The target is a cyclophilin TM1367-like domain-containing protein from the FCB group of bacteria, and the sequence used here may be a single domain of it.

Target sequence: MALTILRTIRPSPTWQDTLISVREGQRVVFDVEEVWSPDMRDQIAWCGADGVYKHAAGDGYLLPGANVGSLVARIGDGPVFAVGARHDIISDHSGTLFLAMNDNPDFNCQAGKVVAQVILFDSA

The binder is a helical minibinder of 92 residues that starts as: NGEGDPLLTLEEVLEALAELRDNYSDDAERIVRQALRSVQAMGSPALIRVIGMLGSIVKAYDRDGELDPEDLARHLETIVRQVERIIREARQ

Computed backbone of the complex, before any changes:
């Protein structure tokens, strides 16, 4: 059985509490639509949840090495991971799902939003 | 390349990008550049974000010359879904 939950995610490097509880061992599937921008003054910065094509984030971003503007997550006190536009995991941690844009917290020029479809499975 | 290529309609842009996403082609750069020129020529505010995303890919071609087919396909998926939404909304 699967439970589907939709969440609108702001283009912000501040962790956004989705109010979704995930258990260790639970399969979680992400399908993320719409587009946002880490820099509304730069037309080519518009991107989906995979972030700006081939624009890797540096130190000081939530997830260095992942694309700037990509959707990132953490579950409980677990490590940050890239979600992108589609992602399918078995969670290694229990806790609340947090989502954010992989962006530098010193910037305030973001625009748009994405809509994350979060699909939770159980073993029965 | 591509300056002699005809401009595409938005439906044709969708078809070309979706085909490229599903079946990588050695003409990928030409197709992406043609799509960008076509969308720019339409002059619609509704397409500003699509232009931005295509522009980002073109910039990567200018810098690197060749792009990884799987990376390209993932980013084309977002563009294709956005164009599909724009077309669907325009028909309602």
């Amino acid at each position: 059985m699967a439970l589907t939950i939709l969440r609108t995610i702001r283009p912000s490097p501040t962790w956004q509490d989705t109010l979704i509880s995930v258990r260790e061992g639970q399969r979680v599937v992400f399908d993320v639509e719409e587009v946002w921008s880490p820099d509304m003054r730069d037309q080519i910065a518009w991107c989906g949840a995979d972030g700006v094509y081939k624009h890797a984030a540096g130190d000081g971003y939530l997830l260095p090495g992942a694309n700037v503007g990509s959707l990132v997550a953490r579950i409980g006190d677990g490590p940050v991971f890239a979600v992108g536009a589609r992602h399918d995991i078995i969670s290694d941690h229990s806790g609340t799902l947090f989502l954010a844009m992989n962006d530098n917290p010193d910037f305030n020029c973001q625009a748009g939003k994405v809509v994350a479809q979060v699909i939770l499975f159980d073993s029965a | 390349n591509g300056e002699g290529d005809p401009l595409l309609t938005l439906e044709e842009v969708l078809e070309a990008l979706a085909e490229l996403r599903d079946n990588y082609s050695d003409d990928a750069e030409r197709i992406v550049r043609q799509a960008l020129r076509s969308v720019q020529a339409m002059g619609s505010p509704a397409l500003i974000r699509v232009i931005g995303m295509l522009g980002s890919i073109v910039k990567a071609y200018d810098r690197d010359g060749e792009l990884d087919p799987e990376d390209l396909a993932r980013h084309l998926e977002t563009i294709v879904r956005q164009v599909e939404r724009i077309i669907r909304e325009a028909r309602q």

The site on the target is mostly loop, including E34, V35, W46 to G48 and D50 to K54. Strand residues D31 to E33 and R86 also take part, as do helical Q43 and I44. All structures here are computed rather than measured, and each mutation's effect is likewise inferred from a prediction of the interface. Each round mutates the parent sequence, meaning the best design so far, and is judged against it.

What happens with T78A, which trims a threonine in the binder's fourth helix that rests against target G48? The mutation is predicted to be tolerated, and the parent sequence stays as it is. Alanine only grazes G48, suggesting that the threonine's hydroxyl and methyl groups add little.

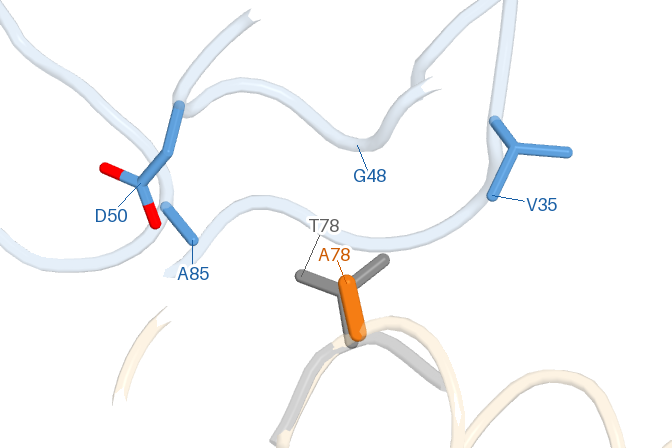
Binder T78A is shown with target V35, G48, D50 and A85, with the old side chain gray, the new one orange and target residues blue. In every panel, a dashed line is a polar contact in that particular model; the discussion ignores those that don't recur across predictions.

Binder K59, in the third helix, lies against target I44, so how does K59T fare? It is predicted to be tolerated, without a gain that would carry it forward. Threonine still meets I44, so this contact seems to need neither the length nor the charge of lysine.

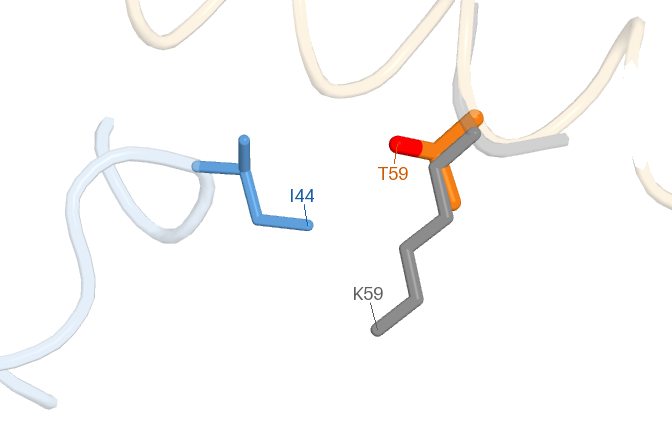
Binder K59T is shown beside target I44.

In the fourth helix, binder R81 forms salt bridges with target D31 and E33 and lies near the similarly charged target R86. What does R81Y do? The change is predicted to be damaging and is dropped. Tyrosine finds no lasting contact, and the binder also loses the bridge from its E77 to target R86 and the contact of its R49 with target V35. A neutral ring probably cannot replace a positive charge facing acidic residues.

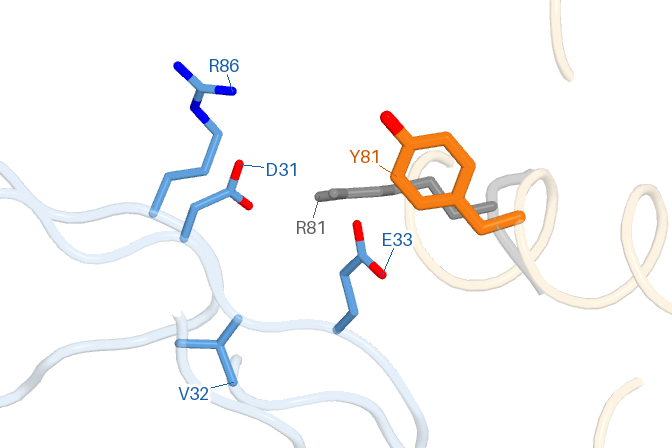
Binder R81Y is shown with target D31, V32, E33 and R86.

What follows from D64G, which removes a third-helix aspartate that forms a salt bridge with target K54? The prediction is that it is tolerated, leaving the parent sequence in place. Glycine makes no stable contact, binder I48 loses its backbone hydrogen bond to target Q43, and binder D71 no longer rests on target Y53. These interactions appear dispensable here, perhaps because water competes well for the polar ones.

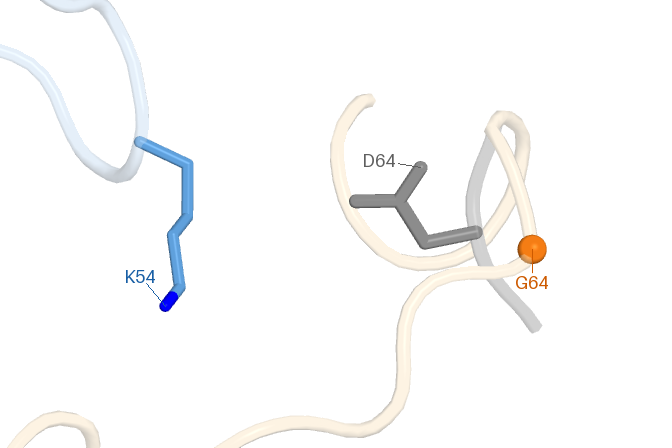
Binder D64G is shown beside target K54.

Binder Q82 sits in the fourth helix against target V35. Does giving it a negative charge with Q82E matter? The mutation is predicted to be neutral and is not kept. Glutamate has nearly the shape of glutamine and also leans on V35, which may be all this contact requires.

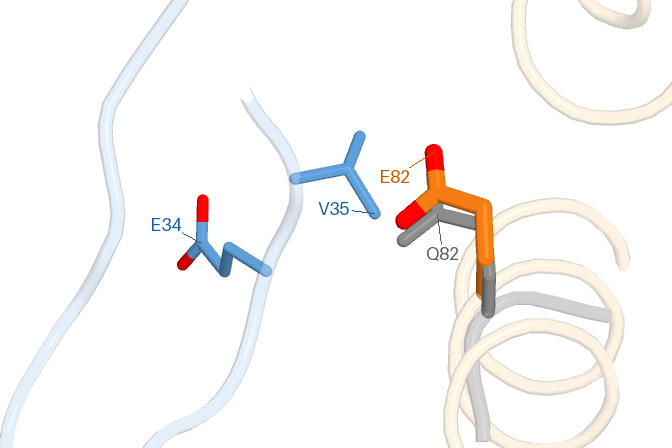
Binder Q82E is shown with target E34 and V35.

How does the design respond to I57R, at a third-helix isoleucine that only brushes target Y53? This mutation is predicted to be severely damaging and is discarded. The binder can no longer be placed reliably on the target, so there are no new contacts to read. One possibility is that the long, charged arginine disrupts hydrophobic packing, either within the binder or beside Y53.

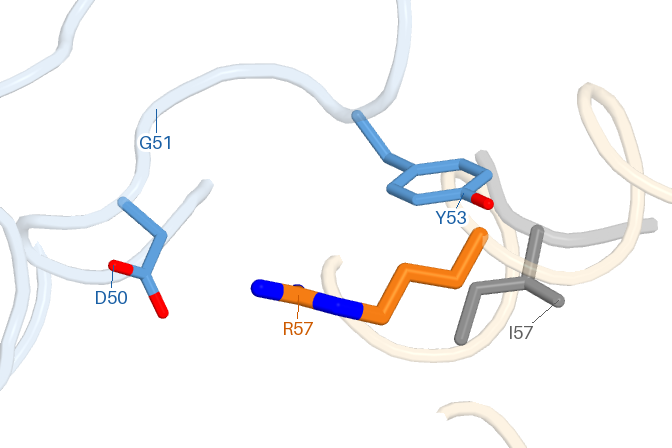
Binder I57R is shown with target D50, G51 and Y53.

Binder L72, in the fourth helix, also makes glancing contact with target Y53, so what comes of L72V? The smaller residue is predicted to be tolerated, and the parent sequence stands. Valine keeps the faint contact, while binder R74 settles against target D50. Staying hydrophobic may be enough at this position.

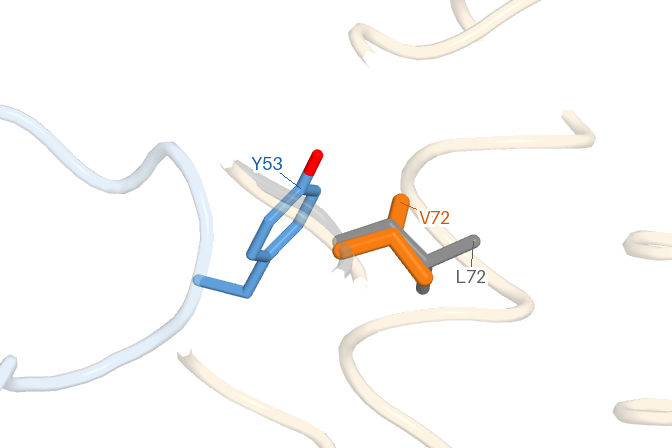
Binder L72V is shown beside target Y53.

What about R74H, which replaces a fourth-helix arginine that just reaches target D50 in the parent sequence? It is predicted to be damaging, so arginine stays. Histidine touches D50 just as lightly, and the contacts do not explain the loss. Since histidine is mostly uncharged at neutral pH, a longer-range attraction to the aspartate may be missing.

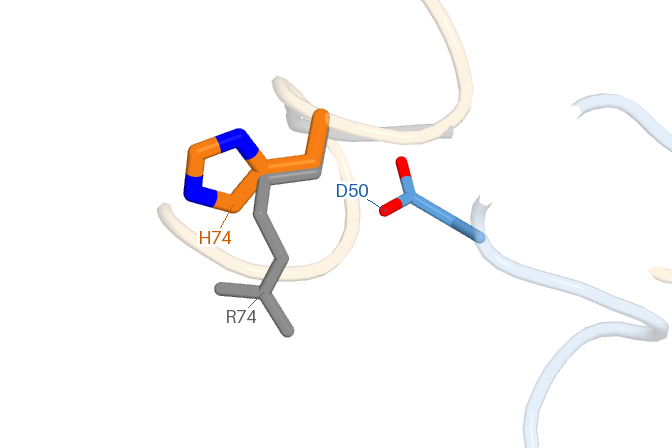
Binder R74H is shown beside target D50.

Binder E77, in the fourth helix, forms a salt bridge with target R86. What is the effect of shortening it by one carbon with E77D? The mutation is predicted to be advantageous and enters the parent sequence. Aspartate makes the same bridge, so the contacts alone do not account for the gain. A shorter, less flexible side chain might hold the charge in place at a lower cost.

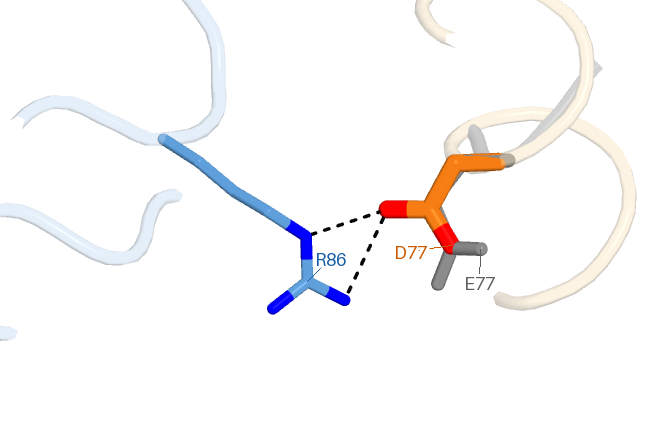
Binder E77D is shown beside target R86.

How does R49P fare, putting proline where a third-helix arginine lies against target V35 and W46? The prediction is advantageous, and the parent sequence now carries both E77D and R49P. Proline rests on the same target residues. Its compact, nonpolar ring plausibly suits valine and tryptophan better than a flexible, charged chain does, and proline is often well accommodated near the start of a helix.

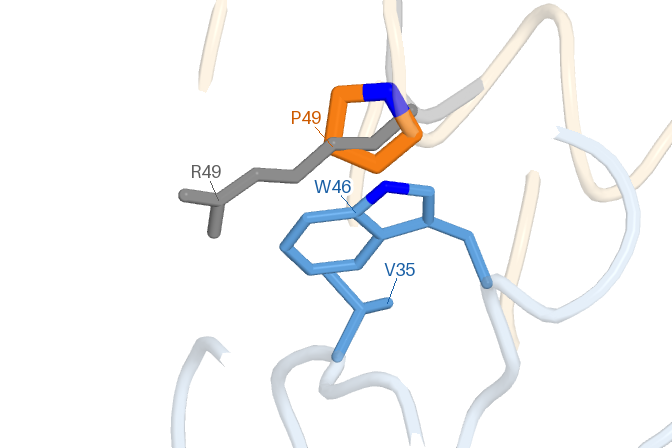
Binder R49P is shown with target V35 and W46.

Binder R74 still only skims target D50, so what does R74K change? Lysine is predicted to be tolerated but is not adopted. It makes the same marginal contact. Taken with the histidine result, this suggests that a long, positive side chain matters more than the particular shape of arginine.

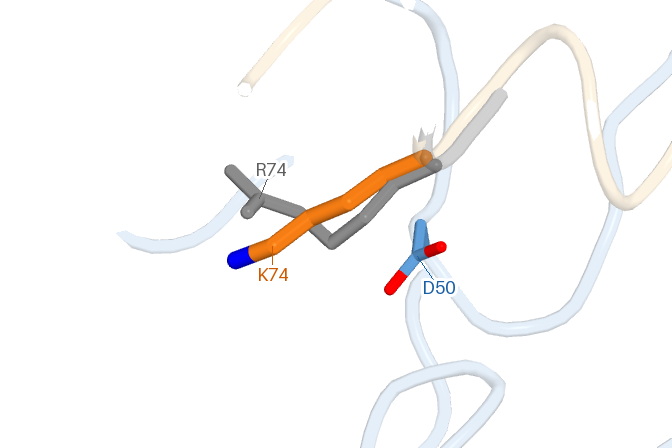
Binder R74K is shown beside target D50.

In the current parent sequence, binder T78 lightly touches target E34, V35, G48, D50 and A85. What happens with T78K? The mutation is predicted to be severely damaging and is set aside. No dependable arrangement of the complex emerges. Because alanine was tolerated here in an earlier parent sequence, the likely problem is size, with too little room for lysine and its charge.

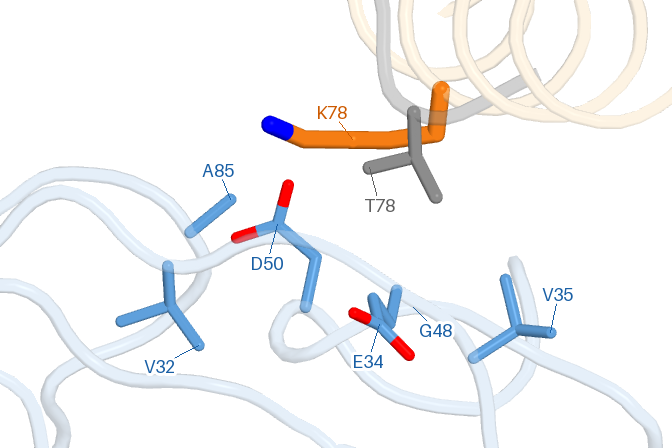
Binder T78K is shown among target V32, E34, V35, G48, D50 and A85.

Binder L67 lies in the loop between the third and fourth helices and presses on target Y53. How does L67A turn out? It is predicted to be advantageous and joins the parent sequence. Alanine only grazes target Y53 and K54, while binder A60 gains a contact with K54. Removing bulk from the loop may let the third helix sit more snugly against the target.

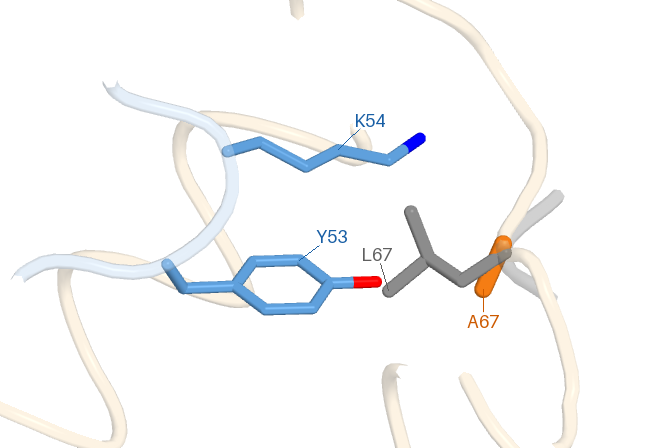
Binder L67A is shown with target Y53 and K54.

Does anything change with P6E, at a loop proline near the binder's N terminus that has no regular contact with the target? The mutation is predicted to be neutral, and proline remains. Glutamate finds no partner on the target either, probably because the position lies away from the interface.

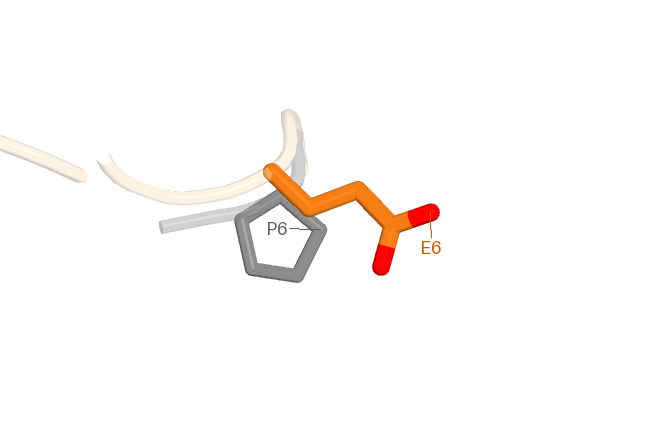
Binder P6E is shown with no target residue close enough to be drawn.

With L67A now in place, how does R74K fare at the binder's light contact with target D50? Once more it is predicted to be tolerated, and the parent sequence keeps arginine. Lysine again just reaches D50, consistent with the two positive residues being interchangeable here.

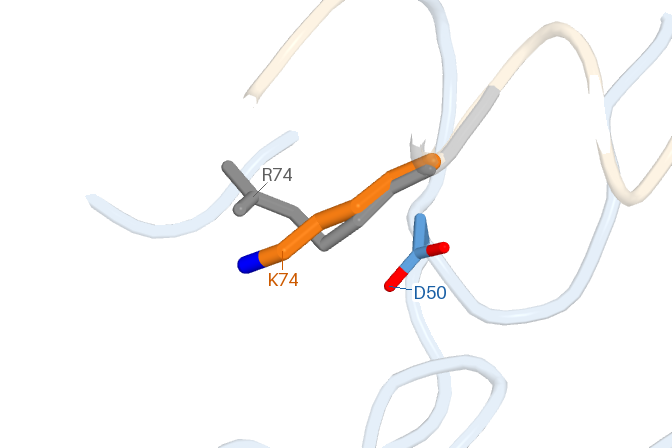
Binder R74K is shown next to target D50.

And what does Q82E do in this parent sequence, where binder Q82 still lies against target V35? The predicted effect is again neutral, so glutamine stays. Glutamate holds the V35 contact, and binder S56 gains a hydrogen bond to the backbone of target I44. An extra bond in a model evidently need not mean a better design.

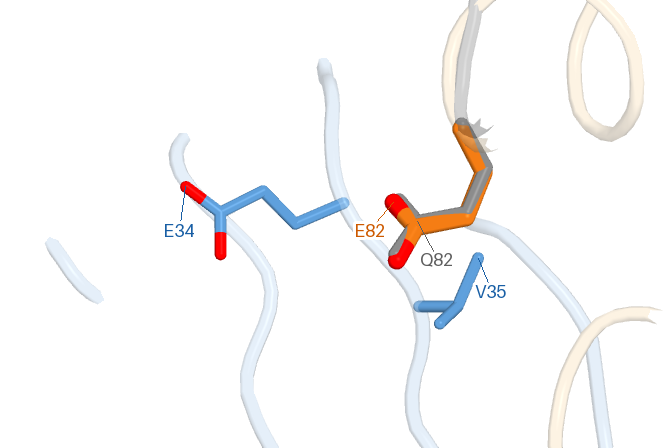
Binder Q82E is shown next to target E34 and V35.

Binder H75, in the fourth helix, nestles against target D50 and Y53. What results from H75L? The swap is predicted to be damaging and is not kept. Leucine retains Y53 but loses D50. Binder D71 gains packing and a hydrogen bond with target Y53, while binder I57 and A60 lose their packing on target Y53 and K54, respectively. The flat, polar histidine ring probably suits a spot between an aspartate and a tyrosine better than a branched hydrocarbon does.

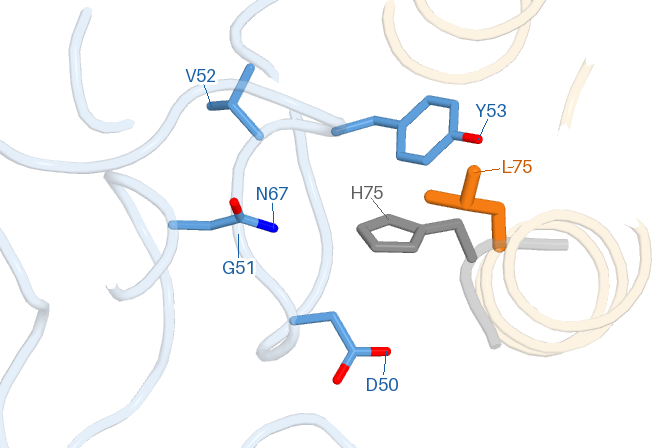
Binder H75L is shown with target D50, G51, V52, Y53 and N67.

What does Y24I do at a binder loop tyrosine that makes no sustained contact with the target? It is predicted to be tolerated, and the parent sequence is unchanged. Isoleucine also stays out of the interface, which likely explains the indifference.

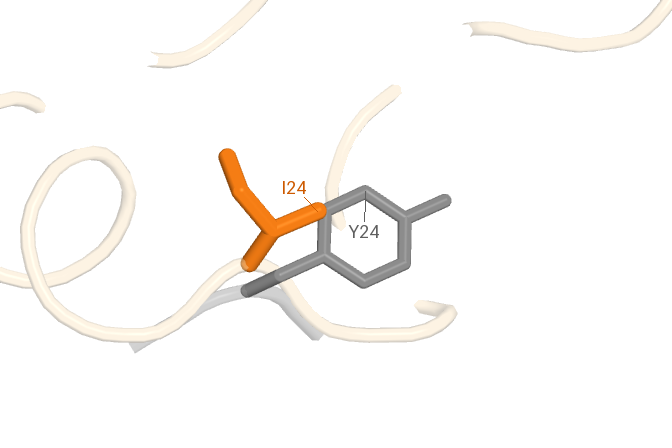
Binder Y24I is shown with no target residue near enough to be drawn.

The best design overall combines R49P, L67A and E77D. It is predicted to be far better than the start, and its interface is modelled with confidence.

Final sequence: NGEGDPLLTLEEVLEALAELRDNYSDDAERIVRQALRSVQAMGSPALIPVIGMLGSIVKAYDRDGEADPEDLARHLDTIVRQVERIIREARQ

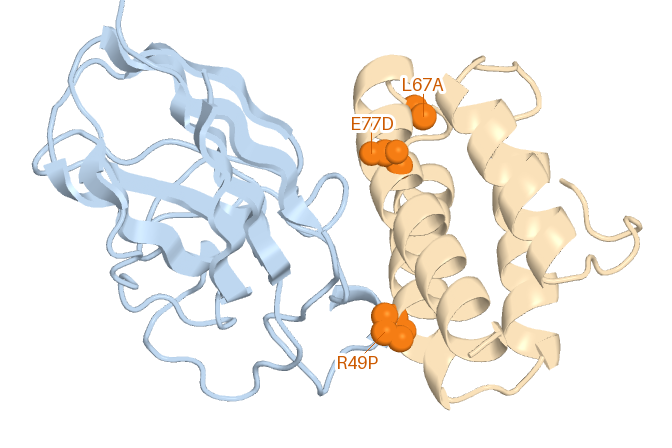
The whole final complex is shown with the target pale blue, the binder pale orange and the side chains that differ from the start as orange spheres.

Against this target, the predictions favor a binder whose third helix lays nonpolar side chains across the target's loops. Binder P49 and M53 cover target V35 and W46, with M53 also reaching target C47, while binder I57 and A60 meet target Y53. Proline is preferred to arginine at binder position 49, and alanine to leucine at loop position 67. The roles of M53 and A60 rest on modelled contacts alone, since neither is mutated.

Along the fourth helix, the predictions favor matched charges and polar contacts. That means aspartate at binder position 77 facing target R86, arginine at 81 facing target D31 and E33, histidine at 75 against target D50 and Y53, and arginine or lysine at 74 near target D50. Binder R85, also untested, bridges to target E33 and E34. Binder position 78 is best kept small, as threonine or alanine.

The changes to avoid most are long, positive side chains at binder positions 57 and 78, followed by tyrosine at 81, histidine at 74 and leucine at 75. Binder positions 6, 24, 59, 64, 72 and 82 accept the substitutions tried with little predicted effect.